# Mutating a minibinder against a cyanobacterial phosphatase

The target is a phosphatase from Cyanophyceae, possibly a single domain of it.

Target sequence: MEYGTKVTDTLTTMGQVRVEQLQEAVQEGFSSVLNLRVPNELGFWAGEQQVAESLGLCYAHIPLRLEHLEEAVIAQILRQLDQLPKPVLVHCAAGMRSTAIALLSTAIAERLTPEQTVEKAYAIGFHYIDNTLVSPQLKERFFDYVAQHSRAKRPAERHTEAQAA

Starting binder sequence: MSRQEKIKKFVAKNLKKIKKEEGVKDPFSKKLLKEAKEYASRAKSVQEVLDLYFIVYNKINREGNSKKLKELLKAFEEFFKKFIKLIRKLS

All structures and mutational effects described here are computer predictions, not measurements.

## V46H + Q47I + Y57F + F80M

In the starting binder, Val46 touches target Glu67, while Gln47 hydrogen-bonds to the backbone of target Leu66 and lies against Arg97. Binder Tyr57 and Phe80 rest on target Tyr128 and Leu133, respectively.

Predicted binding is greatly reduced. His46 reaches the backbone of target Leu133, but Ile47 cannot make the old hydrogen bond, Phe57 loses steady contact, and Met80 only grazes Leu133. Any of these losses could contribute.

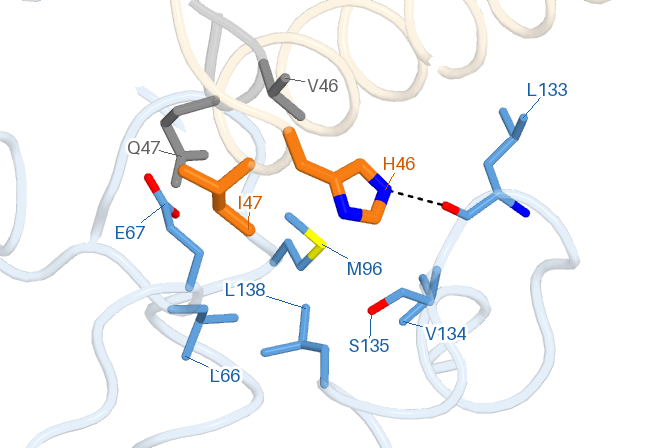
Q47I and V46H near target Leu66, Glu67 and Leu133, with old side chains in gray, new ones in orange and target residues in blue. Only one of the repeated predictions is pictured each time, with dashes for its possible hydrogen bonds; the description keeps to bonds found in a majority of the models.

## F54E

Binder Phe54, on helix 3, sits against target Met96 and Tyr128.

Glutamate here is computed to be highly unfavorable, and no reliable binding arrangement emerges. The likely cost is replacing a large nonpolar ring with a charge that must shed water to enter this patch.

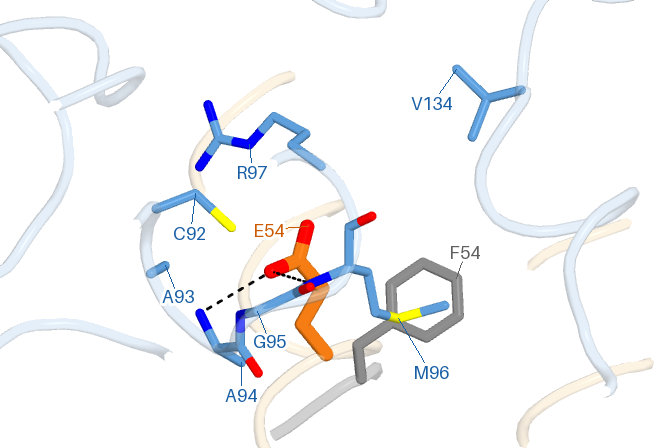
F54E beside target Ala94, Gly95 and Met96.

## D51A + Y53T + K81H + R88L

Binder Asp51 forms a salt bridge with target Arg97, touches Ala93 and lies near the like-charged Glu41. Binder Tyr53 hydrogen-bonds to target Asn131 and, like binder Lys81, contacts target Leu133. Binder Arg88 brushes target Ser135.

The variant comes out far behind in the prediction, with its placement uncertain. Alanine cannot form the salt bridge, a plausible cause among four simultaneous changes.

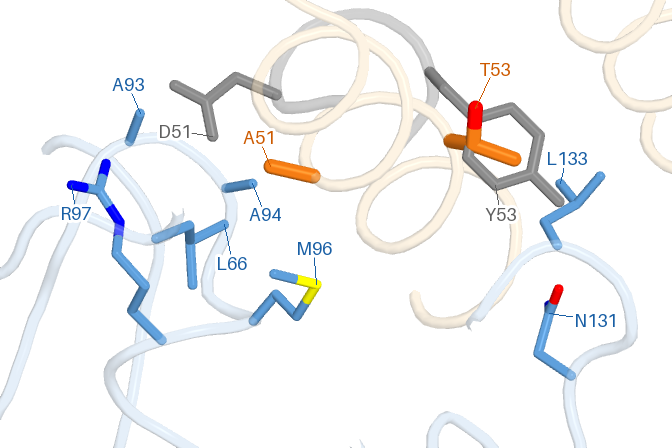
D51A and Y53T with target Arg97, Asn131 and Leu133.

## D51R

This mutation reverses the charge of binder Asp51, which lies near both Arg97 and Glu41 of the target.

It is predicted to diminish binding sharply, leaving no dependable model of the complex. Arginine might pair with Glu41, but it is bulky and would repel Arg97. The existing salt bridge seems to matter more than the nearby repulsion.

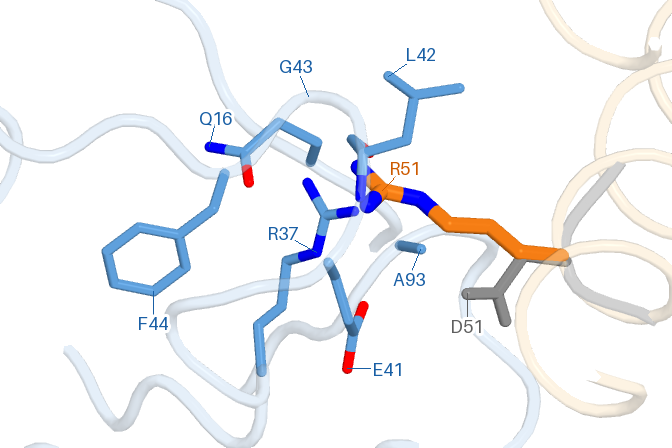
D51R laid onto the working design's pose, near target Arg37, Glu41 and Ala93.

## Y39R + D51N + F54H

Binder Tyr39, on helix 2, leans on target Leu42. Binder Asp51 pairs with target Arg97, and binder Phe54 covers target Met96 and Tyr128.

Predicted binding is much reduced, and the binder finds no convincing position. Asparagine keeps aspartate's shape without its charge, and histidine is more polar than phenylalanine, so several contacts probably suffer together.

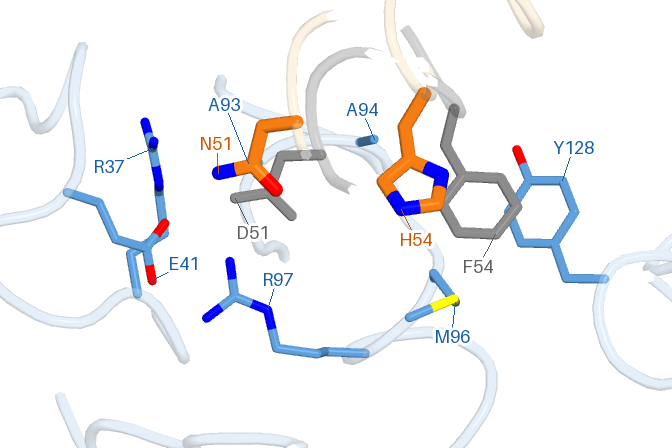
F54H and D51N laid onto the working design's pose, near target Met96, Arg97 and Tyr128.

## Y39W

Here the ring of binder Tyr39, which touches target Leu42, is enlarged.

The mutation is computed to be favorable and enters the working design. Trp39 spans target Leu42 and Gly43, suggesting that a broader ring covers this loop better. Elsewhere, binder Gln47 gains a hydrogen bond to target Glu41, while binder Tyr57 leaves target Tyr128.

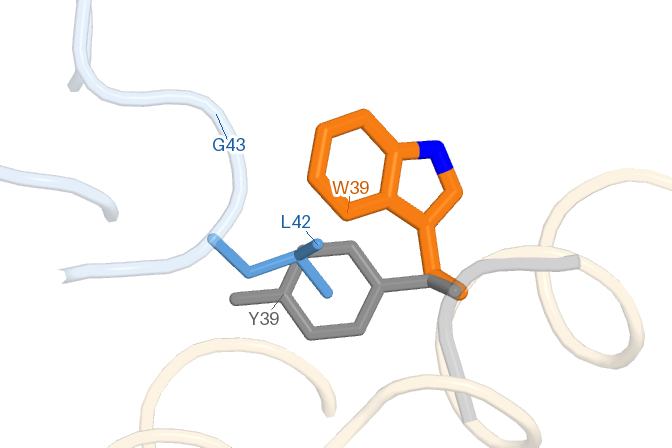
Y39W beside target Leu42 and Gly43.

## W39Y + K44L + Q47N + R62E

Binder Trp39 covers target Leu42 and Gly43, and binder Lys44, in a loop, has no steady partner. Binder Gln47 hydrogen-bonds to target Glu41 and the Leu66 backbone, while binder Arg62 touches target Tyr3.

Together these mutations are predicted to diminish binding greatly. Asn47 bonds to the backbones of target Leu64 and Leu66, but not to Glu41. Tyr39 and Leu44 make only glancing contacts, and Glu62 makes no steady one. Undoing the tryptophan may explain part of the loss.

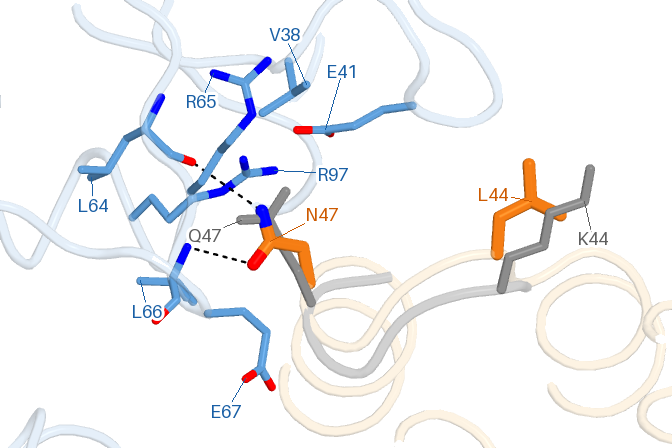
Q47N and K44L with target Glu41, Leu64 and Leu66.

## W39Y + R42K + N61P

Binder Trp39 and Arg42 both lie against target Leu42. Binder Asn61, in helix 3, has no lasting target contact.

This variant falls far behind in the prediction and has no well-defined bound position. Besides the loss of tryptophan, proline may be responsible: it lacks the backbone NH that a helix needs and could distort the main binding helix.

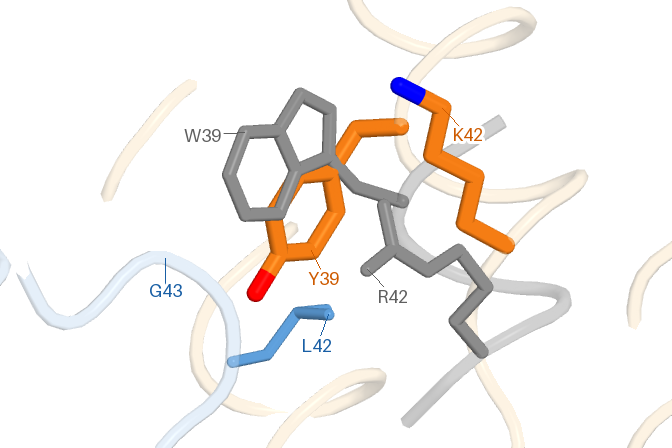
W39Y and R42K laid onto the working design's pose, near target Leu42 and Gly43.

## L50F + Y53S + E77N

Binder Leu50 and Tyr53 both contact target Leu133, and Tyr53 also hydrogen-bonds to target Asn131. From helix 4, binder Glu77 just reaches Leu133.

Predicted binding is improved, and all three mutations are carried forward. Phe50 bridges target Leu66, Met96 and Leu133. Ser53 hydrogen-bonds to target Tyr128 and Asn131, and Asn77 to target Asn131 and Thr132, although binder Trp39 slips off target Leu42. Shrinking one residue while enlarging its helical neighbor may let the helix seat better, but the individual contributions are unresolved.

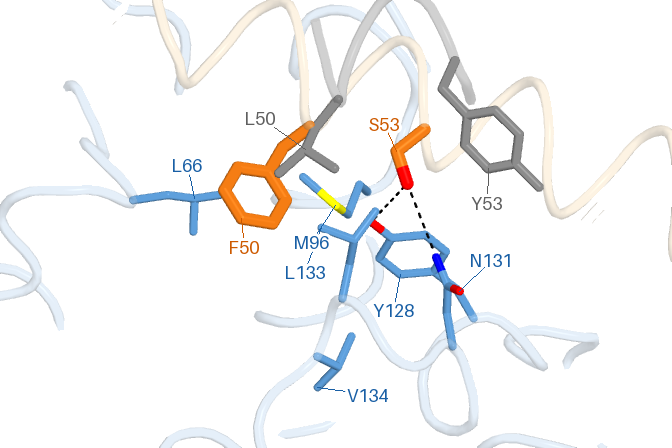
L50F and Y53S among target Leu66, Met96, Tyr128, Asn131 and Leu133.

## D51N + F54D + F80L

Binder Asp51 retains its salt bridge to target Arg97. Binder Phe54 now touches target Ala94, Gly95, Met96, Phe126 and Tyr128, and binder Phe80 rests on target Leu133.

The combination is computed to be strongly unfavorable, with no trustworthy pose. It removes the salt bridge and puts a charge in a largely nonpolar pocket, and either change might suffice.

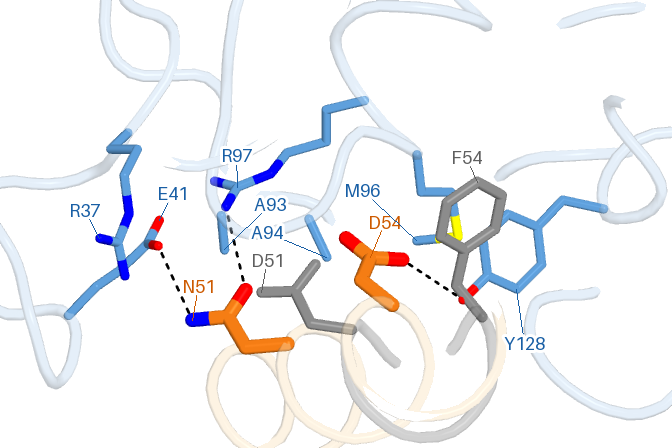
F54D and D51N near target Met96, Arg97 and Tyr128.

## Y57F

Binder Tyr57 lies against target His127, Tyr128 and Asn131 and hydrogen-bonds to the His127 backbone. Phenylalanine removes only its hydroxyl.

Predicted binding is essentially unchanged, so the working design keeps tyrosine. Phe57 touches the same residues without the hydrogen bond, and binder Ser53 loses its bond to target Asn131. The hydroxyl appears dispensable.

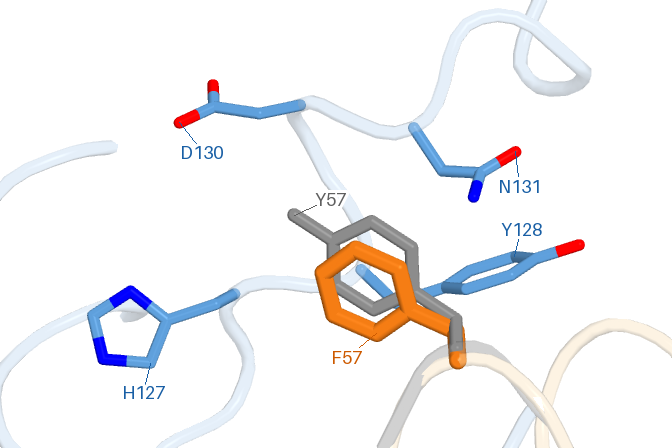
Y57F beside target His127, Tyr128 and Asn131.

## F80Y

This mutation adds a hydroxyl to binder Phe80, which meets target Leu133 from helix 4.

The variant comes out behind in the prediction. Tyr80 still touches Leu133, but binder Phe50 loses target Met96, and binder Gln47 and Ser53 also lose packing. An extra polar group in this nonpolar spot may unsettle helix 3.

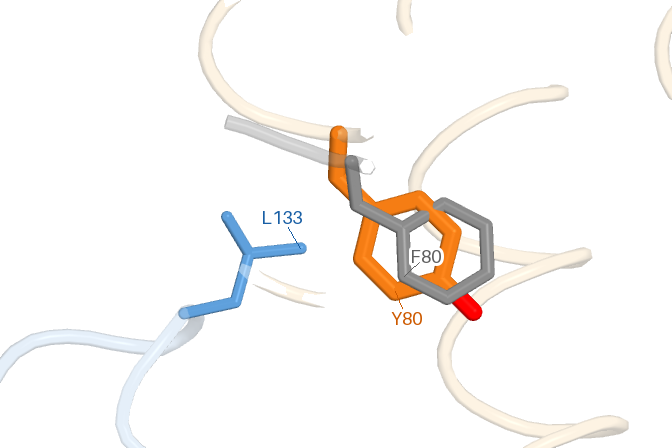
F80Y beside target Leu133.

## Q47N + F54Y + Y57F + F80L

Binder Gln47 bonds to the backbone of target Leu66, and binder Phe54 fills the pocket around target Met96. Binder Tyr57 rests by target His127 and Tyr128, and binder Phe80 by target Leu133.

These mutations are predicted to boost binding, and all join the working design. Asn47 hydrogen-bonds to target Glu41 and the backbones of Leu64 and Leu66. Tyr54, Phe57 and Leu80 keep their predecessors' packing partners, and binder Val46 gains target Leu66.

The richer hydrogen bonding is a plausible reason, particularly as Y57F alone is neutral. Yet Q47N also appears in an earlier, much poorer variant, so it does not guarantee a gain.

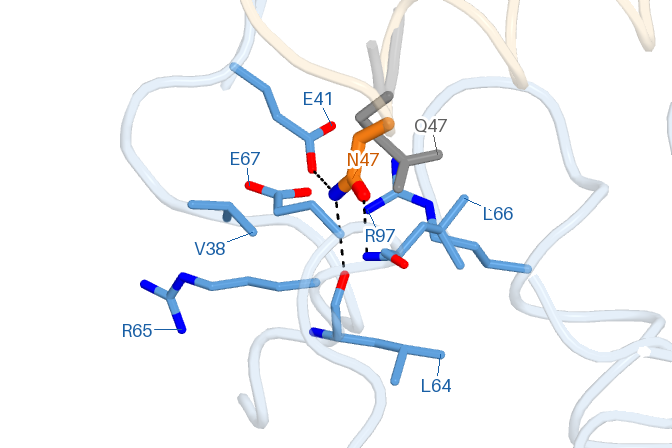
Q47N among target Glu41, Leu64, Leu66 and Arg97.

## N47L + E48Y + Y54E + K81R

Binder Asn47 anchors that hydrogen-bond network, and binder Glu48 bonds to the backbone of target Leu42. Binder Tyr54 occupies the target's Met96 pocket, while binder Lys81 skims target Thr132 and Leu133.

Predicted binding is severely reduced, and the model cannot place the binder reliably. Leucine cannot sustain the network, and glutamate at binder position 54 is already known to fare badly on its own.

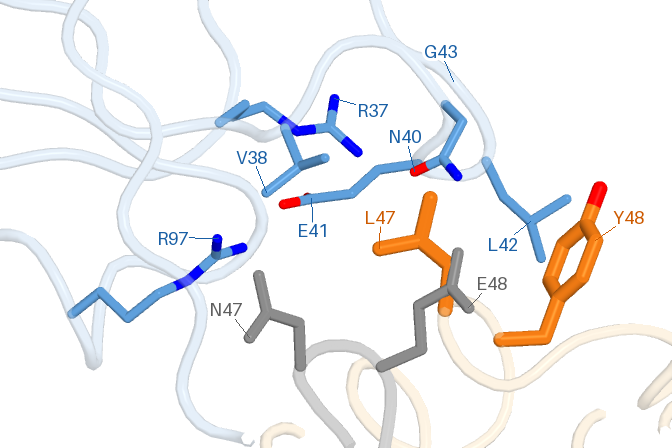
N47L and E48Y laid onto the working design's pose, near target Glu41, Leu42 and Arg97.

## E48R

Binder Glu48 both touches target Leu42 and hydrogen-bonds to its backbone.

Arginine is computed to be very unfavorable, yielding no settled complex. Glutamate presumably accepts a hydrogen bond from the backbone NH, a role that the arginine side chain, a donor, cannot fill.

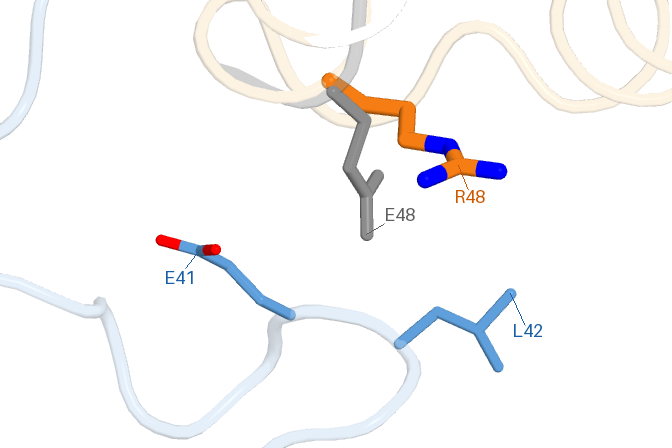
E48R near target Glu41 and Leu42.

## N47E + S53N + Y54F + F57Y

Binder Asn47 bonds to target Glu41, Leu64 and Leu66, and binder Ser53 to target Tyr128 and Asn131. Binder Tyr54 and Phe57 both contact target Tyr128.

The prediction puts this variant behind the working design. Asn53 and both rings keep their partners, and Tyr57 regains its bond to target His127. Glu47, however, retains only the hydrogen bond to Leu66, probably because a carboxylate cannot donate as an amide does. Binder Phe50 also shifts off target Leu133, so the cause may be shared.

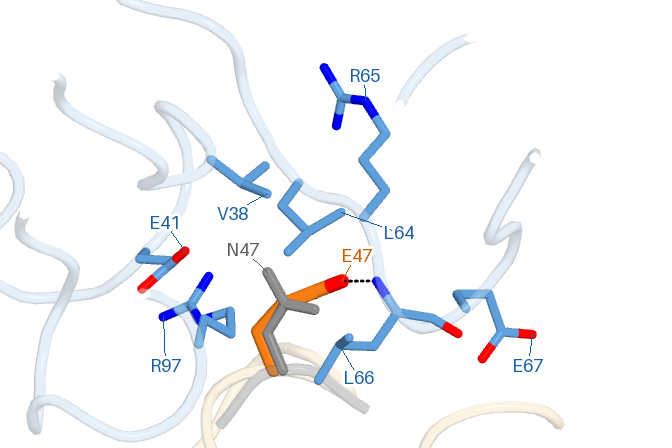
N47E among target Val38, Glu41, Leu66 and Arg97.

## R42E + V46T + E48D

Binder Arg42 lightly touches target Leu42, binder Val46 contacts target Leu66 and Glu67, and binder Glu48 bonds to the target's Leu42 backbone.

The set is predicted to diminish binding. Glu42 rests on Leu42, and Asp48 keeps the backbone bond but brings its charge close to target Glu41. Thr46 loses Leu66, and binder Phe50 loses target Met96 and Leu133. Repulsion and poorer nonpolar packing may both contribute.

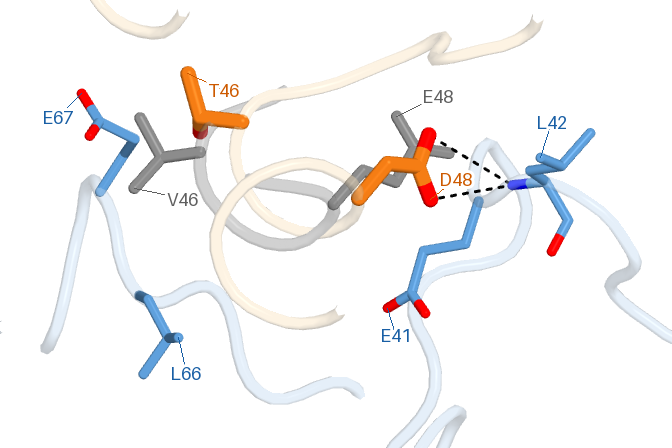
E48D and V46T with target Glu41, Leu42, Leu66 and Glu67.

## What the target wants from a binder

The best design carries Y39W + Q47N + L50F + Y53S + F54Y + Y57F + E77N + F80L. It comes out far ahead of the start in the prediction, with a confidently modelled interface.

Final binder sequence: MSRQEKIKKFVAKNLKKIKKEEGVKDPFSKKLLKEAKEWASRAKSVNEVFDLSYIVFNKINREGNSKKLKELLKAFNEFLKKFIKLIRKLS

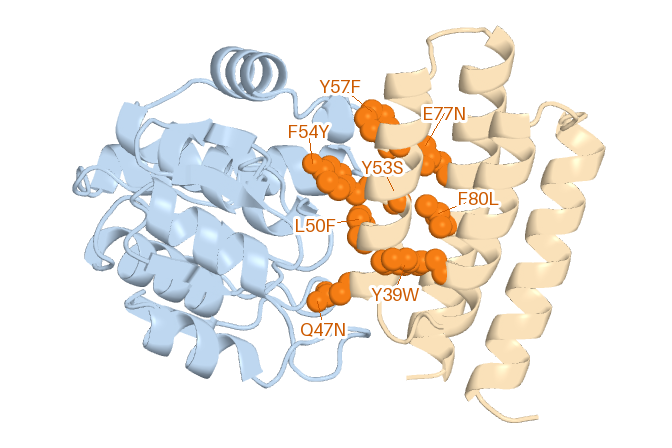
The final complex, with the target pale blue, the binder pale orange and side chains that differ from the start as orange spheres.

The predictions favor an interface carried by binder helix 3. Its core is aromatic: Phe50 against target Leu66, Met96 and Leu133, tyrosine or phenylalanine at 54 in the target's Met96 pocket, and either ring at 57 against target His127 and Tyr128. Nonpolar binder residues at 46 and 80 support this core. Tryptophan at binder position 39 is favorable when introduced, although it makes no steady target contact in the final model.

Around the core, the predictions favor precisely matched polar groups. Binder Asp51 pairs with target Arg97, and binder Glu48 meets the backbone of target Leu42. An amide at binder position 47 serves target Glu41 and the backbone around Leu66, while binder Ser53 and Asn77 bond to target Asn131 and nearby residues.

The clearest things to avoid, each computed to be unfavorable alone, are glutamate at binder position 54, arginine at 48 or 51, and tyrosine at 80. Evidence from combined mutations also cautions against neutralizing binder Asp51, placing a nonpolar or acidic residue at 47, and putting proline in helix 3.